Client: The target is a DUF306 domain-containing protein from Leptomonas: MKMSILFDKYNVEEFDSAPFTEHATVVFTKGEIGMMGLHAKVANVMSGDLHDQNHVLKGLVISTMMYGTETQMELERALSHGCDSGMAYKLRGGKVTLTTDSHTIVLTPQ

The starting nanobody, numbered sequentially along its chain, is: QVQLQESGGGLVQPGGSLRLSCAASGTIDPLEESGWYRQAPGKERELVASIYDPDDTDYAESVEGRFTISRDNVKNTLYLQMNSLKPEDTAMYYCRDFENLSWGQGTQVTVSS

Consultant: Every structure and outcome here comes from computational prediction, with no laboratory measurement behind it.

Client: What happens on mutating the binder's glutamate 33 to leucine, in CDR1?

Consultant: Predicted affinity is much lower, so the starting sequence remains the working design. Glu33 forms a salt bridge with the target's Lys2 and lies against its Ser4, making a hydrogen bond there. Leucine can supply neither polar interaction, which may be why the mutant cannot be placed reliably on the target.

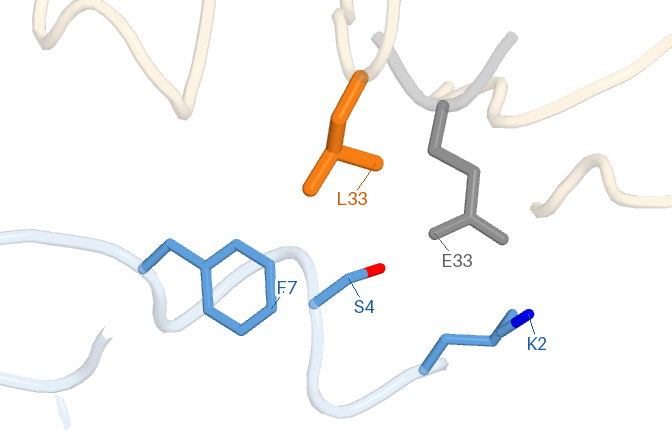
Glutamate 33 to leucine, with the old side chain gray, the new one orange, and target residues Lys2, Ser4 and Phe7 blue. Here and below, any dashes link polar atoms that lie close in one sampled model; the discussion ignores those that don't recur across predictions.

Client: And leucine 101 to methionine, in CDR3?

Consultant: This gives higher predicted affinity and becomes the working design. Leu101 rests against the target's Phe7, while Met101 keeps that contact and also reaches Asp8. A longer, unbranched side chain plausibly follows this surface better while staying hydrophobic enough for the aromatic ring.

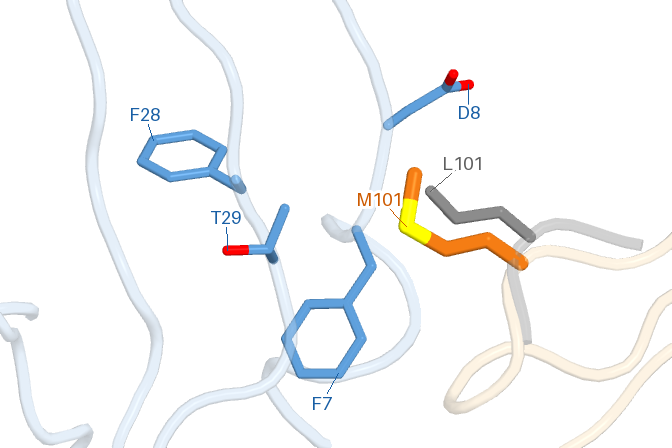
Leucine 101 to methionine, near target residues Phe7, Asp8, Phe28 and Thr29.

Client: What about aspartate 53 to arginine in CDR2, together with phenylalanine 98 to methionine and methionine 101 to isoleucine in CDR3?

Consultant: The combination has far lower predicted affinity and is set aside. In the working design, Asp53 pairs with the target's Lys2, Phe98 covers its Ser4 and Ile5, and Met101 touches its Phe7 and Asp8. The mutant has no dependable modelled complex to compare. Charge reversal near a lysine and altered hydrophobic shapes could each hurt, but their effects cannot be separated.

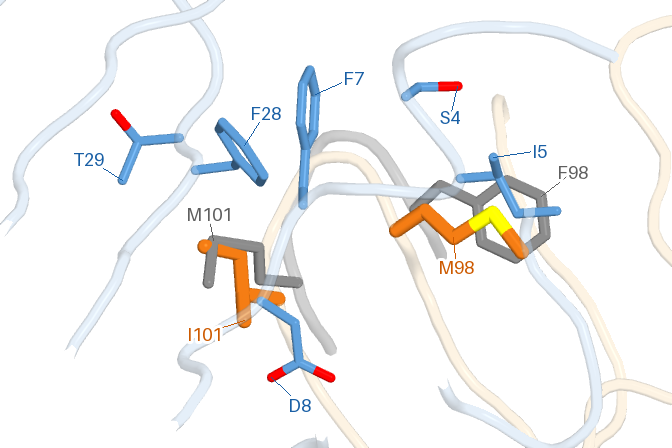
Phenylalanine 98 to methionine and methionine 101 to isoleucine, with target residues including Ser4, Ile5, Phe7 and Asp8.

Client: Suppose a design combines glutamate 33 to glutamine, aspartate 58 to tryptophan in CDR2, and phenylalanine 98 to isoleucine?

Consultant: Again predicted affinity is much lower, and none of these is kept. Glutamine removes the charge facing the target's Lys2, isoleucine removes the ring over its Ser4 and Ile5, and tryptophan puts bulk where Asp58 hydrogen-bonds to the backbone of its Met1. The binder's position becomes uncertain, and no single mutation can be blamed from this design.

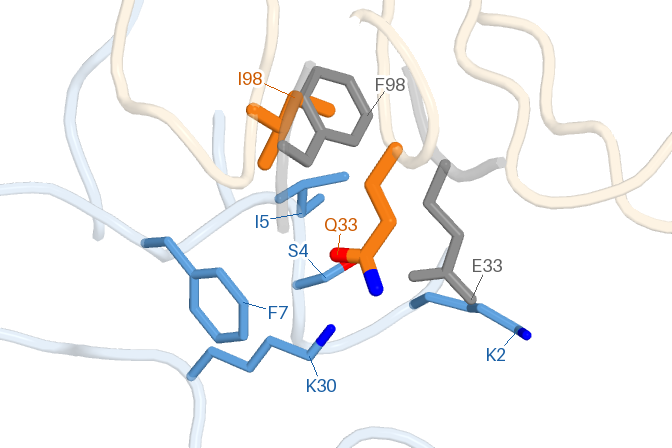
Glutamate 33 to glutamine and phenylalanine 98 to isoleucine, with target residues Lys2, Ser4, Ile5, Phe7 and Lys30.

Client: How does phenylalanine 98 to isoleucine do alone?

Consultant: Even alone, it leaves predicted affinity far lower, so Phe98 stays. Without the ring against the target's Ser4 and Ile5, no convincing arrangement of the two proteins emerges. Isoleucine is also hydrophobic, which suggests that the size or flat shape of phenylalanine matters here.

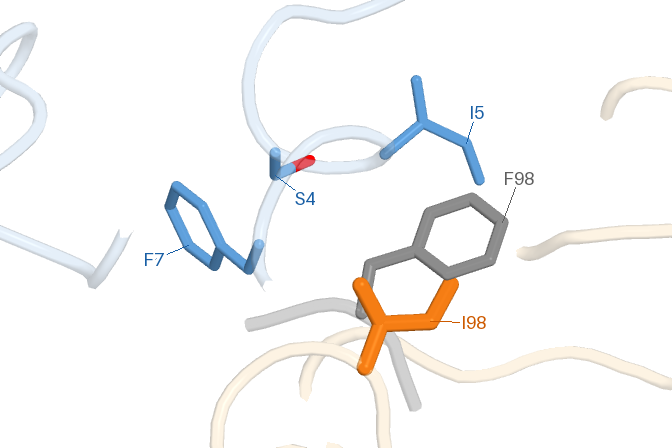
Phenylalanine 98 to isoleucine, beside target residues Ser4, Ile5 and Phe7.

Client: Next door in CDR3, what does glutamate 99 to aspartate do?

Consultant: Predicted affinity is about the same, and the working design keeps Glu99. Either acid forms a salt bridge with the target's Lys30, and the shorter aspartate also nestles against it. Another salt bridge appears between the binder's Glu44 and the target's Lys95, without evident benefit.

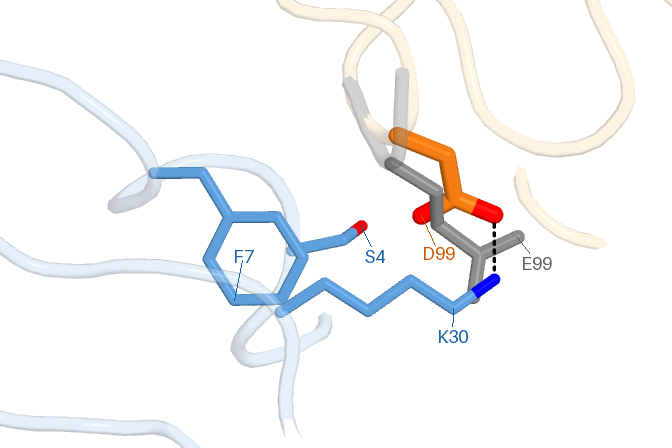
Glutamate 99 to aspartate, with target residues Ser4, Phe7 and Lys30.

Client: And aspartate 58 to serine, in CDR2?

Consultant: That design is lower in predicted affinity, so Asp58 is retained. The aspartate touches the target's Met1 and hydrogen-bonds to its backbone, whereas serine makes no lasting contact. The salt bridge from binder Asp53 to target Lys2 also disappears. Being shorter and uncharged, serine probably holds the start of the target chain less well.

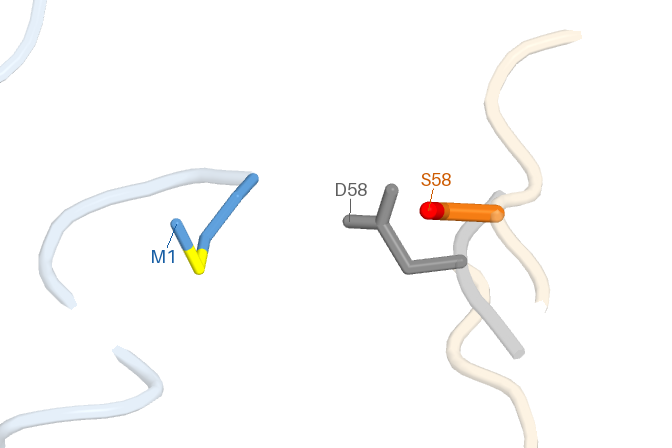
Aspartate 58 to serine, beside the target's Met1.

Client: In the same loop, what comes of proline 54 to aspartate?

Consultant: Predicted affinity is higher, making this the working design. Neither residue contacts the target consistently in this comparison, so the effect may be indirect, through loop shape or charge. Binder Tyr52 gains contact with target Ile5, and binder Arg96 gains a salt bridge to target Asp8. Meanwhile, the binder's Asp53 loses its bridge to Lys2, and its Leu47 and Arg96 let go of Ile5.

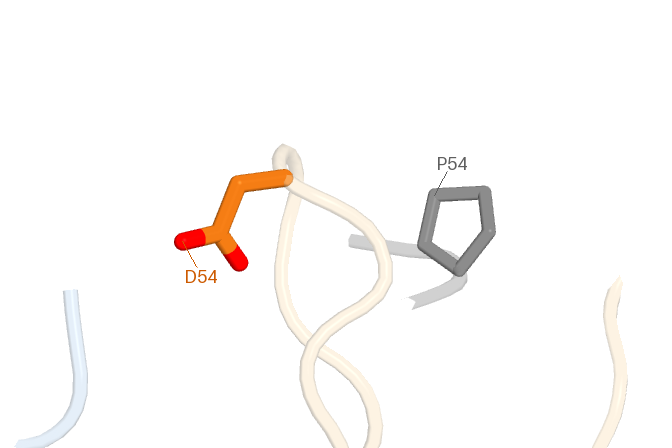
Proline 54 to aspartate, with the old binder laid onto the new pose and no target residue close enough to draw.

Client: What about tyrosine 52 to serine, also in CDR2?

Consultant: Much lower affinity is predicted, and Tyr52 stays. Its ring lies across the target's Met1, Lys2 and Ile5, while serine reaches only Lys2, touching it and forming a hydrogen bond. Binder Leu47 picks up Met1 and Ile5, and binder Asp56 meets Lys2, but these contacts apparently cannot replace the broad aromatic surface.

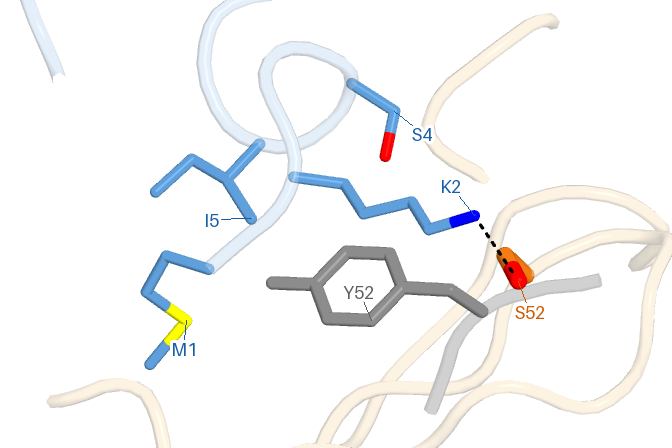
Tyrosine 52 to serine, with target residues Met1, Lys2, Ser4 and Ile5.

Client: How does aspartate 53 to glutamate compare?

Consultant: It leaves predicted affinity essentially unchanged and is not adopted. Asp53 no longer has a persistent partner on the target, and glutamate finds none despite its extra reach. A swap that preserves charge seems to matter little here.

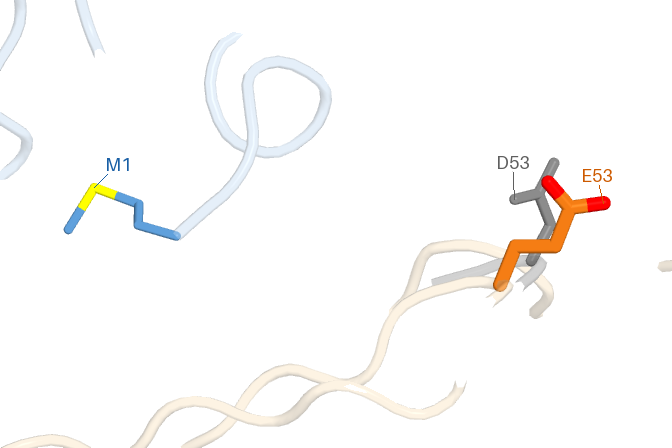
Aspartate 53 to glutamate, near the target's Met1.

Client: What if aspartate 55 to glycine in CDR2 comes with glutamate 99 to aspartate and asparagine 100 to threonine in CDR3?

Consultant: Together they give higher predicted affinity, and all three enter the working design. Positions 55 and 100 make no stable target contact before or after. Asp99 keeps the contact and salt bridge with target Lys30 but gives up Phe7, while Leu47 in the binder's framework gains contact with target Leu91. These shifts do not clearly explain the gain, and no single mutation can take the credit.

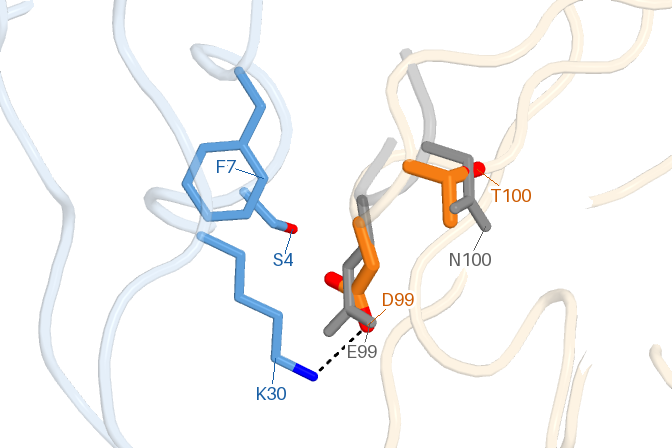
Glutamate 99 to aspartate and asparagine 100 to threonine, with target residues Ser4, Phe7 and Lys30.

Client: On this background, what does phenylalanine 98 to isoleucine do?

Consultant: Predicted affinity comes out lower, so Phe98 remains. Ile98 touches the target's Ser4 and Ile5, as the ring does, and adds Phe7, while binder Leu47 gains Ile5. However, binder Tyr52 loses Met1 and Ile5, and binder Glu33 no longer sits snugly against Ser4. The ring may therefore help seat the rest of the interface.

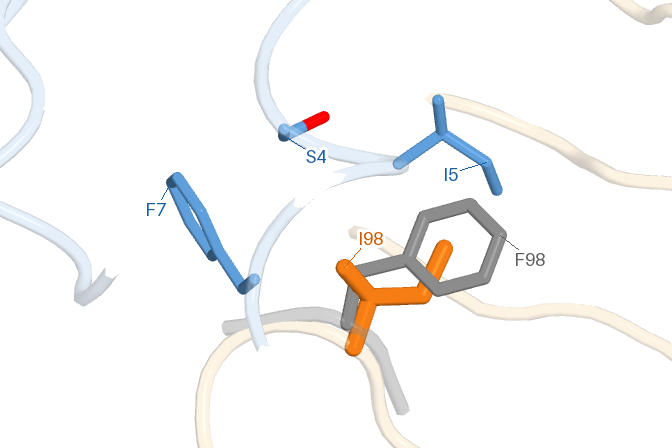
Phenylalanine 98 to isoleucine, among target residues Ser4, Ile5 and Phe7.

Client: And serine 34 to leucine, in CDR1?

Consultant: The result is far lower predicted affinity, and the mutation is dropped. Ser34 has no regular contact with the target, yet with leucine the complex cannot be modelled with confidence. Contacts do not explain this. Perhaps the larger side chain crowds the binder's own structure beside Glu33.

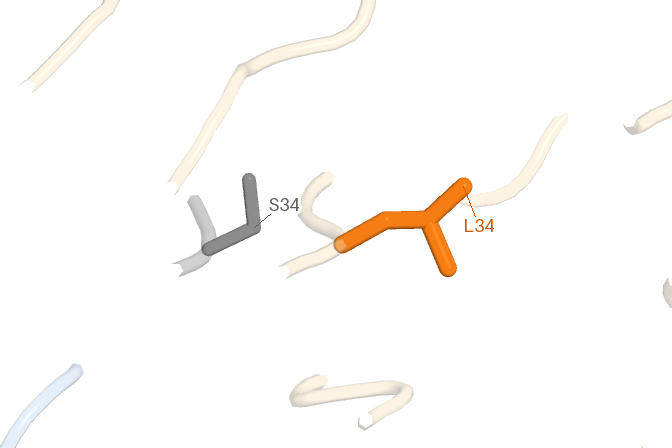
Serine 34 to leucine, with no target residue near enough to be shown.

Client: What is the effect of tyrosine 52 to glutamate?

Consultant: Predicted affinity is much lower, leaving the working design as it is. Tyr52 spans the target's Met1, Lys2 and Ile5 and hydrogen-bonds to the Lys2 backbone. An acid might look suited to that lysine, but the mutant finds no reliable placement. As with serine, losing the ring is the likely cost.

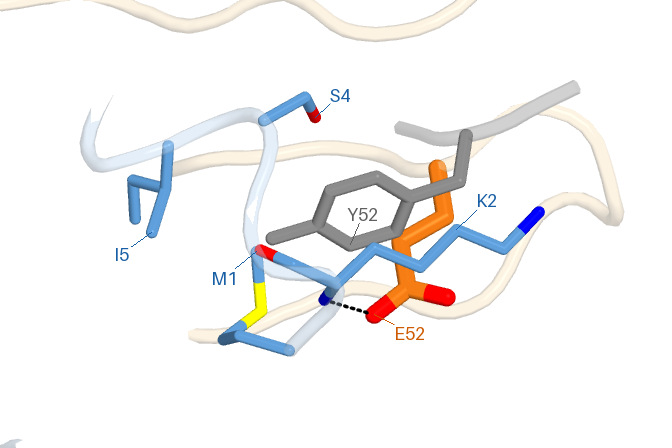
Tyrosine 52 to glutamate, beside target residues Met1, Lys2, Ser4 and Ile5.

Client: How about aspartate 99 to alanine?

Consultant: Predicted affinity hardly moves, and Asp99 is kept. Alanine gives up the salt bridge to the target's Lys30 and only grazes that residue and Phe7. The bridge thus seems to add little, possibly because pairing the charges barely repays the cost of taking them out of water.

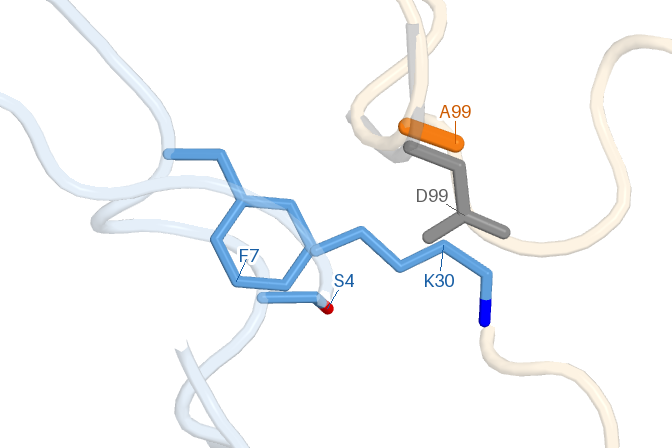
Aspartate 99 to alanine, with target residues Ser4, Phe7 and Lys30.

Client: What about proline 30 to arginine and glutamate 32 to serine in CDR1, along with phenylalanine 98 to isoleucine?

Consultant: This design has lower predicted affinity and is not carried forward. Binder positions 30 and 32 have no sustained target contact in either form. Ile98 again adds the target's Phe7 to Ser4 and Ile5, while Ile5 loses the binder's Tyr52 and gains its Leu47. That resembles isoleucine alone, though the CDR1 mutations may contribute.

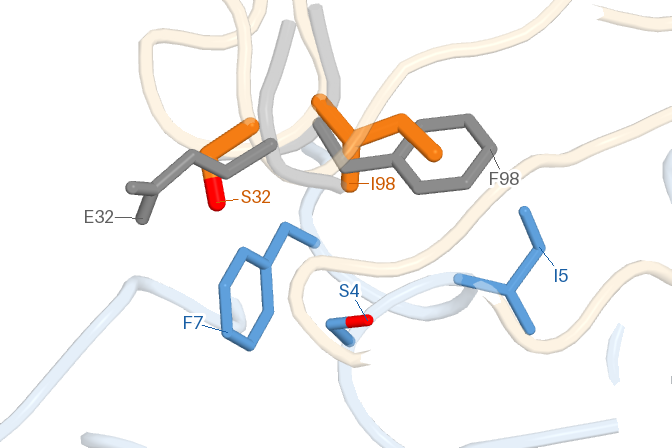
Phenylalanine 98 to isoleucine and glutamate 32 to serine, with target residues Ser4, Ile5 and Phe7.

Client: Which design is best overall?

Consultant: It is the one carrying proline 54 to aspartate, aspartate 55 to glycine, glutamate 99 to aspartate, asparagine 100 to threonine and leucine 101 to methionine. Its predicted affinity is much higher than at the start, and its interface is confidently modelled: QVQLQESGGGLVQPGGSLRLSCAASGTIDPLEESGWYRQAPGKERELVASIYDDGDTDYAESVEGRFTISRDNVKNTLYLQMNSLKPEDTAMYYCRDFDTMSWGQGTQVTVSS

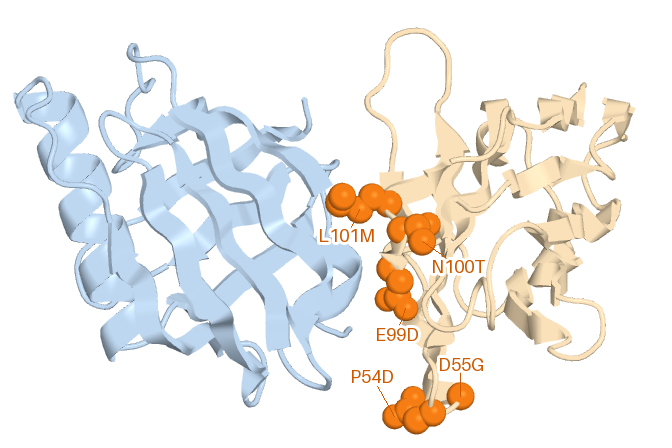
The whole final complex, with the target pale blue, the binder pale orange, and side chains that differ from the start as orange spheres.

Client: So what does this target want from a binder?

Consultant: The predictions favor a binder that grips the target's opening stretch, Met1 to Asp8. Aromatic side chains appear central, with binder Tyr52 over Met1, Lys2 and Ile5, and binder Phe98 over Ser4 and Ile5. Flexible, hydrophobic Met101 suits the target's Phe7 and Asp8.

Around these, the predictions favor acids that accept hydrogen bonds: Glu33 for the target's Ser4 and Asp58 for its Met1 backbone. In the final model, binder Asp54 also pairs with Lys2, and binder Arg96, never varied, engages Asp8 and the Phe7 backbone. Position 99 is tolerant, accepting either acid or alanine.

The mutations to avoid, by these predictions, are those that remove the rings at 52 and 98, make 33 hydrophobic, trade the acid at 58 for serine, or put a bulky residue at 34.